Biochemist: A phenylalanine on one of the target's loops sits among several binder side chains. What are these two proteins?

Structural biologist: The target is TsaE, a tRNA threonylcarbamoyladenosine biosynthesis protein from the Cyanobacteriota/Melainabacteria group, and the other is a 69-residue minibinder. All structures and binding effects here come from prediction, not from laboratory measurement.

Biochemist: The target sequence is: MKKFLTKSAEETVALGEKIGAFLVPNDVVGLFGPLGAGKTTLIQGIAKGLAVRDYVTSPTFIIINEYQGRFPLYHIDLYRLEETKEVEELGIEEYFYKGGICVIEWAEKLEKLLPKQMEAIKLKVISEKEREICLSSGLAQRLK

The starting binder, our working design, is: MSEADDRVIRDAVLDFFRERGAPIAVDFFLNMARRPGSAYRAFRLNLRLMPPDEARELRRAVERALRRQ

The predicted pose of the binder on its target:
């Protein structure tokens, strides 16, 4: 695991850009942390590193937005999900294997449905502008 | 909820998502509405999972369809 301290939204985007630059098809990245910890800001950076040209926002209709960069990017936001069985009923896990990259906010909502290949990014609020961003070892080793 | 109402709801939700170019939402709704009689429950779940503005538009579309039958 490797920890980073970011001191602004711009630094969080810059870290996301470095991560996005090495992501490849079928990578699944789960983001963990409280509301306001900078998960969507980091995802905007990841999308930039994948050369996504569209502005990344919360999913427009239901849970998942698809963007096209060097590869398809599936931005999944499980915030409104209340029960794990809803993941199965929706068929969300199909997107883990469709040949795109999945970035999942509120990934703890998956519980037992977490894919084996999922790497984790954990975000903590340190102060008003500071965030601690911790990469799982699989991601940390790829960063450079 | 009658079988006829369930079909009207199902068609209205599918039309709503298809017209807006939302194939992922179509797939999710079909997964949830697989069983006969389940379209109302699937519709209600979609309203909860969608952003509020879009949910209001979907609700109006379904209500309008139900009034026309």
């Amino acid at each position: 695991m490797k920890k980073f301290l970011t001191k602004s939204a711009e630094e969080t985007v810059a870290l996301g850009e470095k991560i996005g630059a090495f992501l490849v098809p079928n990578d699944v990245v789960g983001l963990f942390g409280p509301l306001g910890a900078g998960k969507t800001t980091l995802i905007q950076g990841i999308a930039k590193g994948l050369a996504v040209r569209d502005y990344v926002t919360s999913p427009t209709f239901i849970i998942i937005n698809e963007y096209q960069g060097r590869f398809p990017l599936y931005h999944i936001d499980l915030y409104r999900l209340e029960e794990t069985k809803e993941v199965e009923e929706l068929g969300i896990e199909e997107y883990f294997y469709k040949g795109g990259i999945c970035v999942i906010e509120w990934a703890e909502k998956l519980e037992k449905l977490l894919p084996k290949q999922m790497e984790a990014i954990k975000l903590k609020v340190i102060s008003e502008k500071e965030r601690e961003i911790c990469l799982s070892s699989g991601l940390a080793q790829r960063l450079k | 909820m009658s079988e006829a109402d369930d079909r009207v709801i199902r068609d209205a939700v599918l039309d709503f998502f298809r017209e807006r170019g939302a194939p992922i939402a179509v797939d999710f709704f079909l997964n949830m509405a697989r069983r006969p009689g389940s379209a109302y429950r699937a519709f209600r779940l979609n309203l909860r999972l969608m952003p509020p503005d879009e949910a209001r538009e979907l609700r109006r579309a379904v209500e309008r369809a139900l009034r026309r039958q």

Glu54, in the binder's fourth helix, rests against that ring, target Phe61. Where does the Glu54Phe variant land relative to the working design?

Structural biologist: On par, by prediction. The new ring touches target Thr60 as well as Phe61, but extra nonpolar surface here seems to add little.

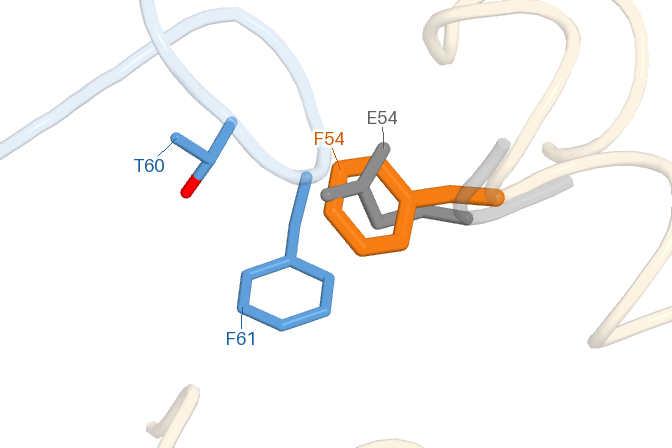
Glu54Phe beside target Thr60 and Phe61, with the old side chain gray, the new one orange and target residues blue. Throughout, dashed lines are the polar contacts of just the one model drawn; the text follows the consensus of the predictions, so the two can differ.

Biochemist: Leu49, in the third helix, nestles among target Ile62, Ile63, Arg80 and Leu90. Would Leu49Phe change how strongly the binder binds?

Structural biologist: Yes, it is predicted to bind far more weakly, and cannot be placed reliably on the target. A rigid ring probably overfills a space that suits leucine.

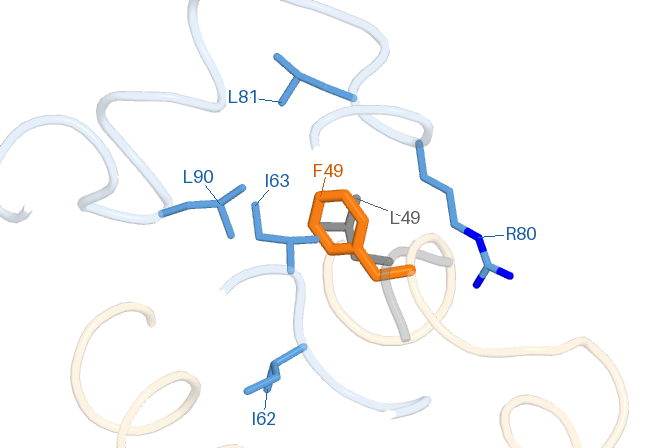
Leu49Phe with target Ile62, Ile63, Arg80, Leu81 and Leu90.

Biochemist: Pro51, in the following loop, lies against target Thr60 and Phe61. Is Pro51Met stronger or weaker?

Structural biologist: Neither; predicted binding is about equal. Methionine leaves Phe61 but keeps Thr60 and forms a backbone-to-backbone hydrogen bond with it, while binder Ala25 settles against target Ile62. The gains and loss may cancel.

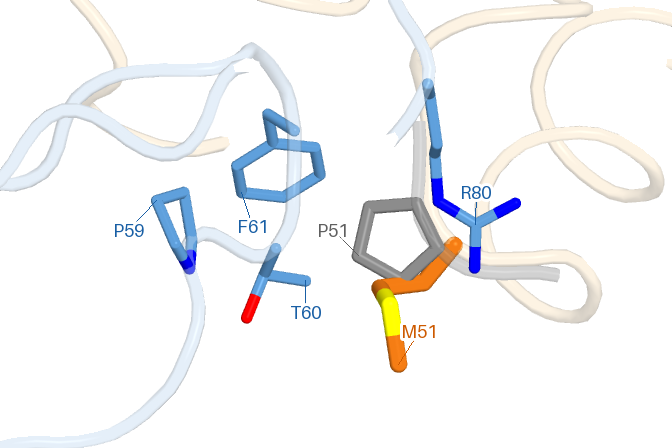
Pro51Met with target Pro59, Thr60, Phe61 and Arg80.

Biochemist: Phe28, in the second helix, covers target Ile62, Ile64, Leu90, Ile92 and Tyr95. Could Phe28Gln give a tighter hold?

Structural biologist: No, the predicted hold is looser, and the binder's position becomes uncertain. A polar amide is probably a poor partner for so hydrophobic a patch.

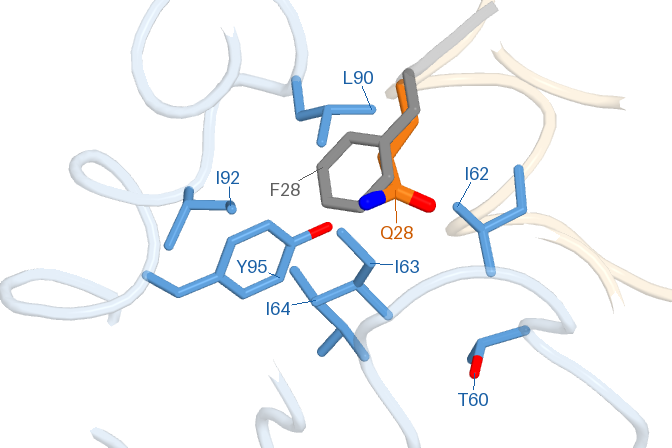
Phe28Gln with target Ile62, Ile64, Leu90, Ile92 and Tyr95.

Biochemist: Consider Asp27Ser, Arg48Leu and Pro51His together. Asp27 grazes target Tyr95, and Pro51 meets Thr60 and Phe61. Arg48, in the third helix, forms salt bridges with target Glu82 and Glu86 and a hydrogen bond to the Arg80 backbone. Is this variant a stronger binder?

Structural biologist: No, weaker in the prediction, with no dependable arrangement. Leucine cannot make the arginine's polar links, a plausible cause, though the replacements cannot be separated.

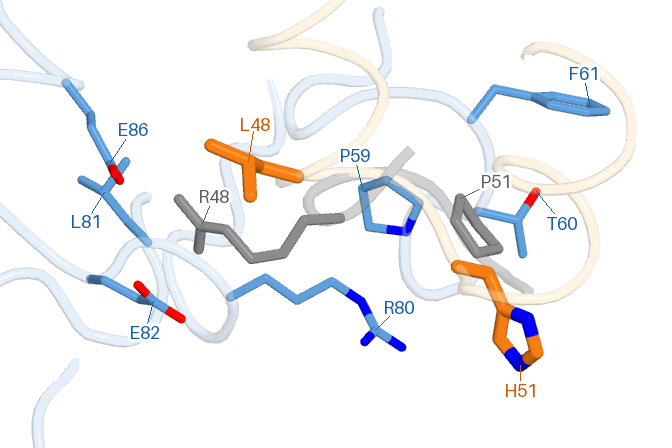
Arg48Leu and Pro51His with target Thr60, Phe61, Arg80, Glu82 and Glu86.

Biochemist: Asn31, in the second helix, touches target Leu90 and hydrogen-bonds to its backbone. How do you rate Asn31Phe?

Structural biologist: It probably underperforms the working design. The ring lies against target Glu89, Leu90 and Gly91, but that packing apparently does not repay the lost hydrogen bond.

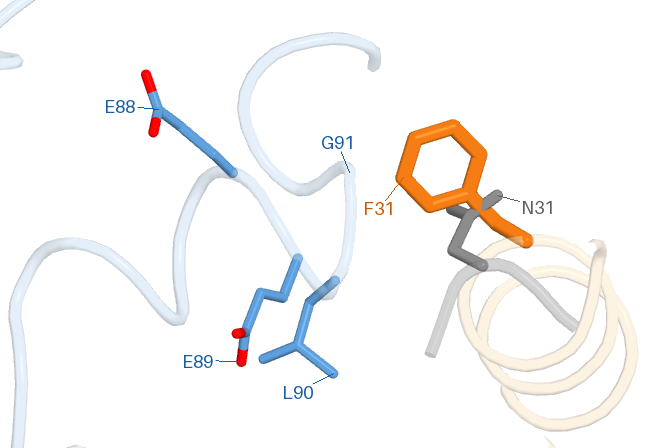
Asn31Phe with target Glu88, Glu89, Leu90 and Gly91.

Biochemist: Phe16, in the first helix, contacts target Phe61, Arg48 pairs with the glutamates, and Leu49 sits by Ile62 and Leu90. Where does a variant with Phe16Tyr, Arg48Ala and Leu49Ala land?

Structural biologist: Far below the working design, by prediction, and how it would dock is unclear. The alanines strip away charge pairing and hydrophobic bulk together, which seems costly, but the tyrosine may contribute too.

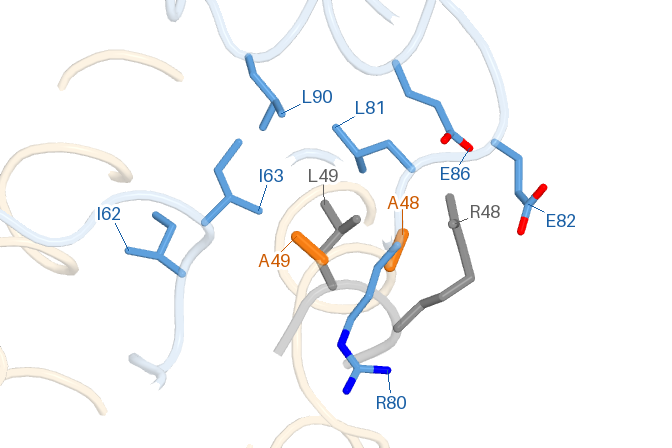
Leu49Ala and Arg48Ala with target Ile62, Ile63, Arg80, Glu82, Glu86 and Leu90.

Biochemist: Ala25, in the second helix, only brushes target Phe61 and Ile62. Would Ala25Val make any difference?

Structural biologist: Yes, it is expected to bind more weakly, with no trustworthy placement. There may be too little room for valine, whose branching also suits a helix less well.

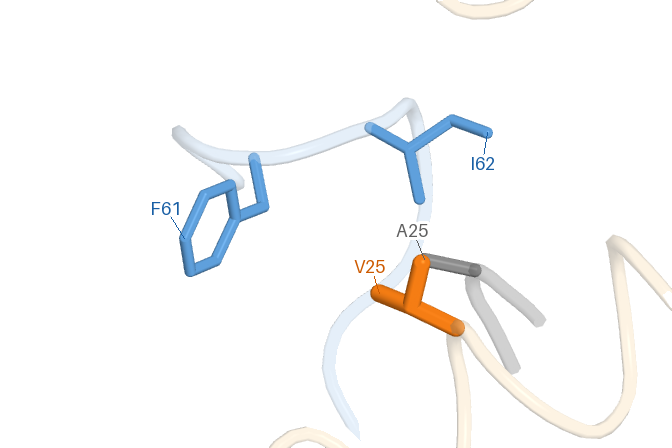
Ala25Val with target Phe61 and Ile62.

Biochemist: Its neighbor Ile24 leans on target Ile64 and Tyr95. Stronger or weaker with Ile24Leu?

Structural biologist: Weaker, as modelled. Leucine keeps those partners and reaches target Asn65 and Glu66, but binder Asn31 loses its hydrogen bond to Leu90. The different branching may nudge the helix out of position.

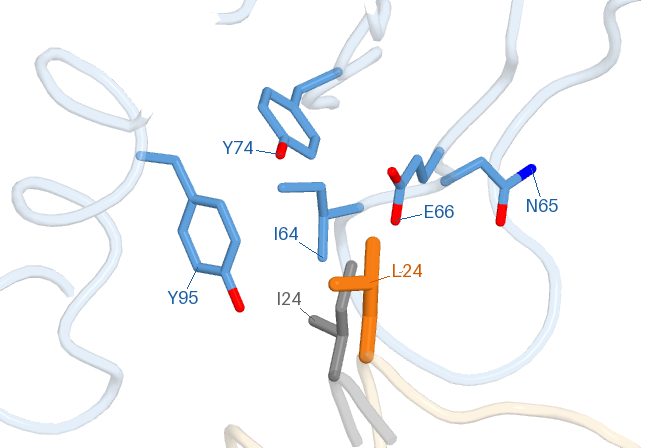
Ile24Leu with target Ile64, Asn65, Glu66, Tyr74 and Tyr95.

Biochemist: Back to Asn31 and its bond to the target's Leu90 backbone. Could Asn31Tyr tighten the hold?

Structural biologist: No, the computed hold is looser. Like phenylalanine, tyrosine lies along target Glu89, Leu90 and Gly91 without that bond, and binder Phe28 also loses touch with target Ile92. Rings seem ill suited to this spot.

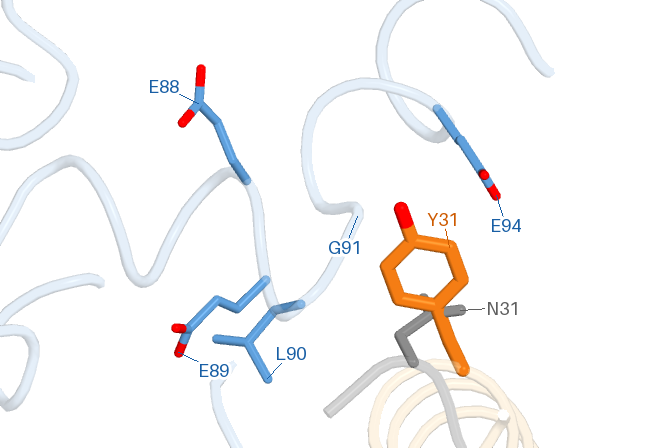
Asn31Tyr with target Glu89, Leu90, Gly91 and Glu94.

Biochemist: Take Asp27Leu, Arg48Lys and Leu49Arg. The old residues skim target Tyr95, bridge to Glu82 and Glu86, and fill the space by Ile63 and Leu90, respectively. Does this make a stronger binder?

Structural biologist: No, a far weaker one by prediction, with no settled position. Lysine keeps the positive charge, so I suspect the arginine pushed into leucine's hydrophobic surroundings, although nothing isolates it.

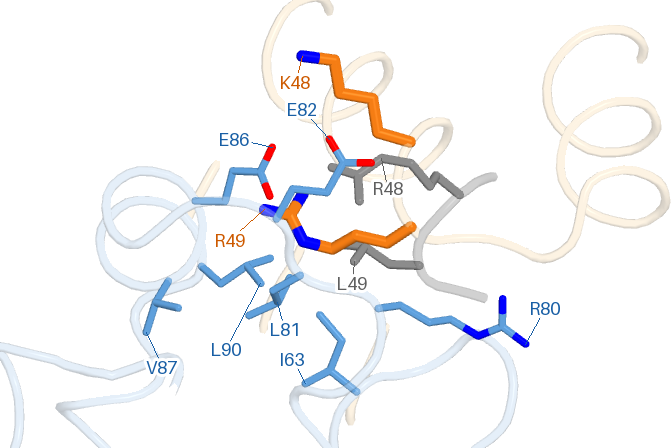
Leu49Arg and Arg48Lys with target Ile63, Arg80, Glu82, Glu86 and Leu90.

Biochemist: Phe28 and Leu49 both meet target Ile62 and Leu90, while Glu54 meets Phe61. How does combining Phe28His, Leu49Ile and Glu54Asp compare?

Structural biologist: It probably underperforms the working design, and its docking is uncertain. Histidine brings polarity to the hydrophobic patch, as glutamine does, but the reshaped side chains at 49 and 54 could share the blame.

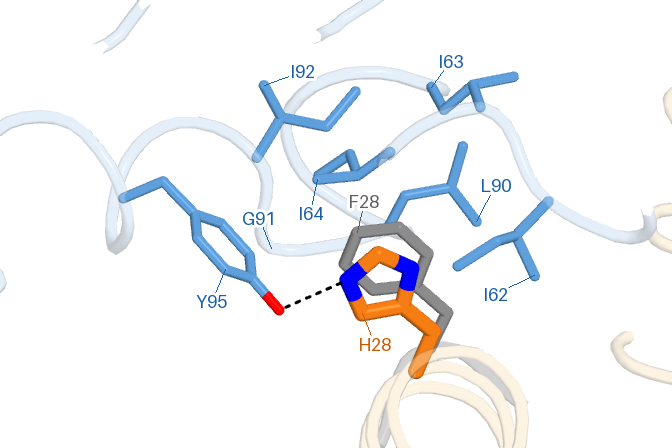
Phe28His with target Ile62, Ile64, Leu90, Ile92 and Tyr95.

Biochemist: Where does Asn31Arg land, again replacing the residue bonded to target Leu90?

Structural biologist: Level with the working design, in the prediction. Arginine gives up Leu90 but forms a salt bridge with target Glu94. One polar link seems to substitute for another, which neither ring offers.

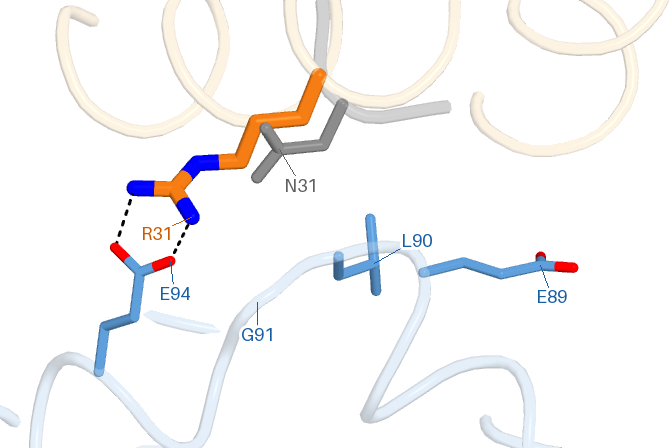
Asn31Arg with target Glu89, Leu90, Gly91 and Glu94.

Biochemist: Arg20, in the first helix, lies against target Phe61. Would Arg20Val bind any differently?

Structural biologist: No, predicted binding is essentially unchanged. Valine still touches the ring, suggesting that this position supplies nonpolar contact and has little need of the charge.

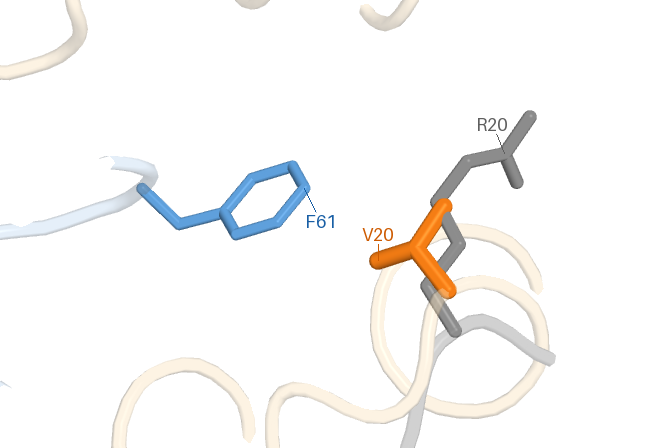
Arg20Val with target Phe61.

Biochemist: Return to Glu54, resting on target Phe61. Is Glu54Lys stronger or weaker?

Structural biologist: Stronger, by prediction, so it becomes the working design. Lysine touches target Thr60 and Phe61, but so does phenylalanine, without benefit, so contacts alone don't explain it. Positive charge may suit this acid-rich site, though no new salt bridge appears.

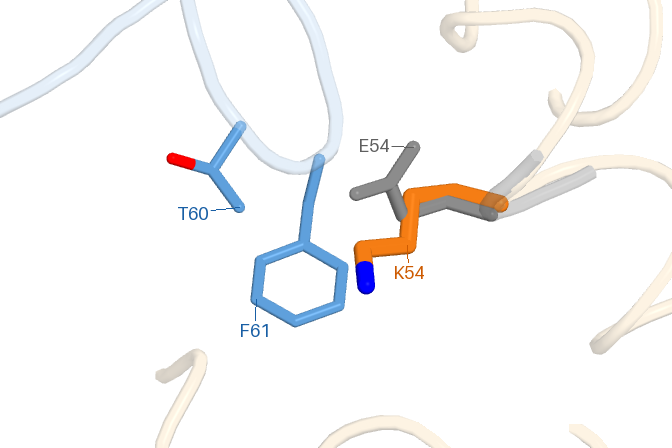
Glu54Lys with target Thr60 and Phe61.

Biochemist: Now Phe16Trp, Arg41Glu and Asn46Glu. Phe16 touches target Phe61. In the third helix, Arg41 pairs with target Glu89 while sitting near Lys85, and Asn46 just reaches Ile62. Could these give a tighter hold?

Structural biologist: No, a much looser one is predicted, with no reliable placement. Added negative charge may be repelled by the target's glutamates, and tryptophan may crowd Phe61; either could be responsible.

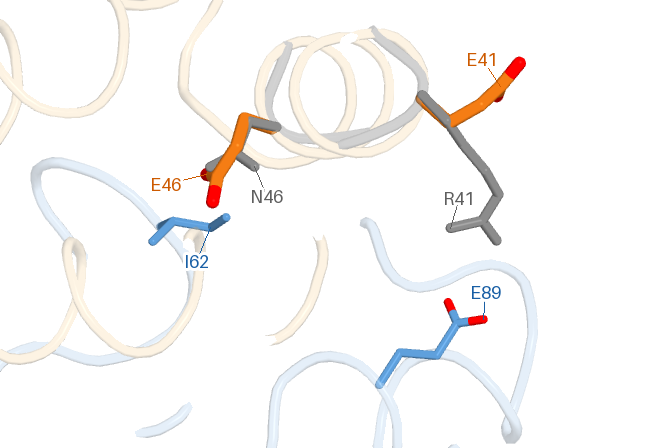
Asn46Glu and Arg41Glu with target Ile62 and Glu89, the variant laid onto the earlier design's pose.

Biochemist: Asn46 makes only that glancing contact with target Ile62. Does Asn46Ser alone make a stronger binder?

Structural biologist: Yes, stronger as modelled, and it joins Lys54 in the working design. Serine itself still hardly meets Ile62, but binder Phe17 and Ala25 now press against it. The smaller side chain may let them close in.

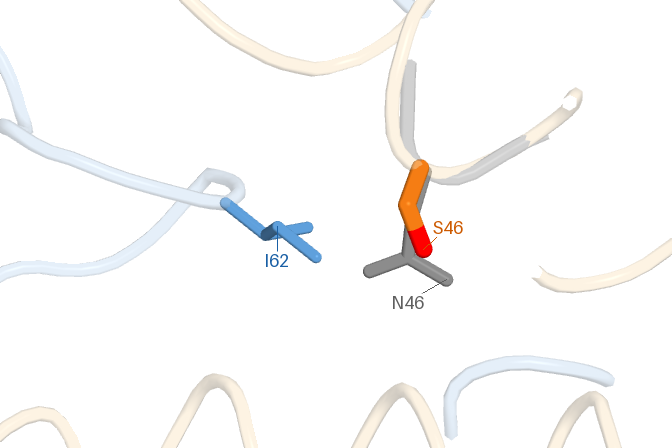
Asn46Ser with target Ile62.

Biochemist: Phe28 covers the hydrophobic patch from target Ile62 to Tyr95, while Arg35 and Pro36, further along the second helix, have no lasting target contact. How do you rate Phe28Leu, Arg35Asn and Pro36Leu together?

Structural biologist: The variant probably outperforms the working design, and all three replacements carry forward. Leu28 keeps target Ile62, Ile64 and Leu90 but gives up Ile92 and Tyr95. Asn35 hydrogen-bonds to the backbone of target Glu88 and Glu89, and Leu36 rests on Glu89. Binder Met32 gains a backbone bond to Glu89 and Ile24 reaches target Glu66 and Tyr74, although Arg41 loses its salt bridge. The helix seems to seat more fully, but no single replacement can take the credit.

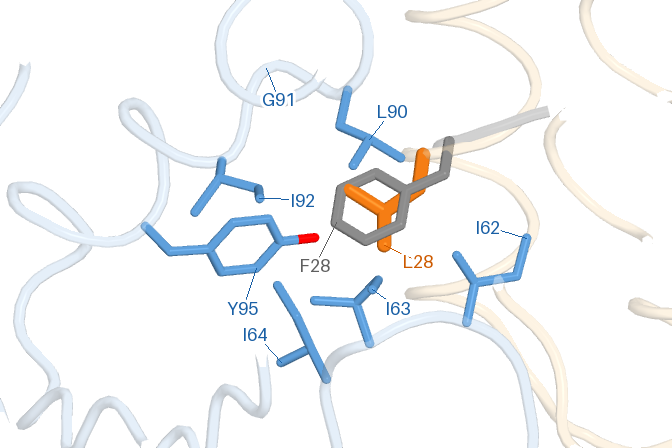
Phe28Leu with target Ile62, Ile64, Leu90, Ile92 and Tyr95.

Biochemist: Phe17, in the first helix, now contacts target Phe61 and Ile62. Where does Phe17Asp land?

Structural biologist: Far below the working design, by prediction. Aspartate scarcely reaches Phe61, and binder Ala25 loses Ile62 as well. A short, charged side chain probably disrupts this hydrophobic cluster.

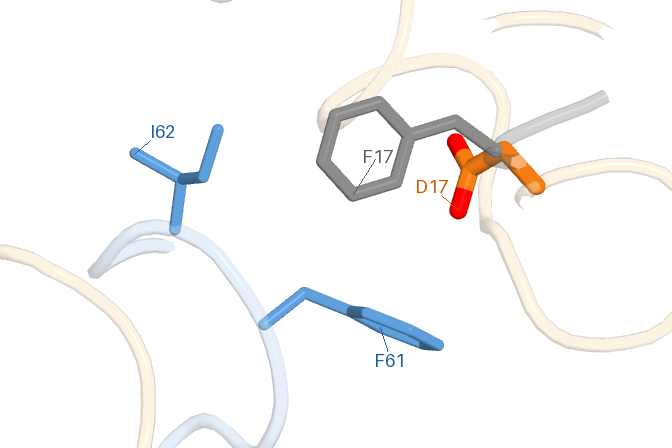
Phe17Asp with target Phe61 and Ile62.

Biochemist: Which design comes out best overall?

Structural biologist: The one carrying Phe28Leu, Arg35Asn, Pro36Leu, Asn46Ser and Glu54Lys. It is predicted to bind far better than the start, with a confidently modelled interface.

Its sequence is: MSEADDRVIRDAVLDFFRERGAPIAVDLFLNMARNLGSAYRAFRLSLRLMPPDKARELRRAVERALRRQ

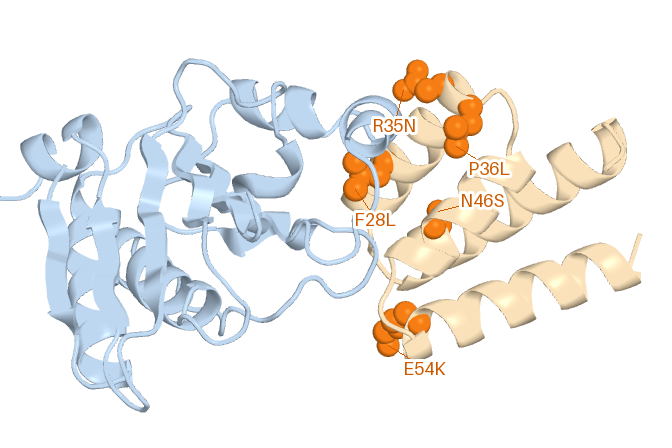
The whole final complex, with the target pale blue, the binder pale orange and side chains that differ from the start as orange spheres.

Biochemist: So what does this target want from a binder?

Structural biologist: The predictions favor a closely fitted hydrophobic center. Target Phe61 and Ile62 are enclosed by nonpolar side chains, notably binder Phe17, with Phe16 and Met50 alongside. Binder Leu49, Leu28 and Ile24 cover the patch around target Ile62, Ile64 and Leu90. Small residues are favored nearby, alanine at 25 and serine at 46.

Around that center, the best design places polar partners: binder Arg48 for target Glu82 and Glu86, and Asn31 and Asn35 for the backbone from target Glu88 to Leu90. Arginine serves about equally at 31, lysine is favored at 54, and binder positions 20 and 51 tolerate some change.

The predictions argue against aspartate at binder position 17, polar residues at 28, rings at 31 or 49, valine at 25 and leucine at 24. Losing Arg48 or adding acids at 41 and 46 also looks risky, though that evidence comes only from combined replacements.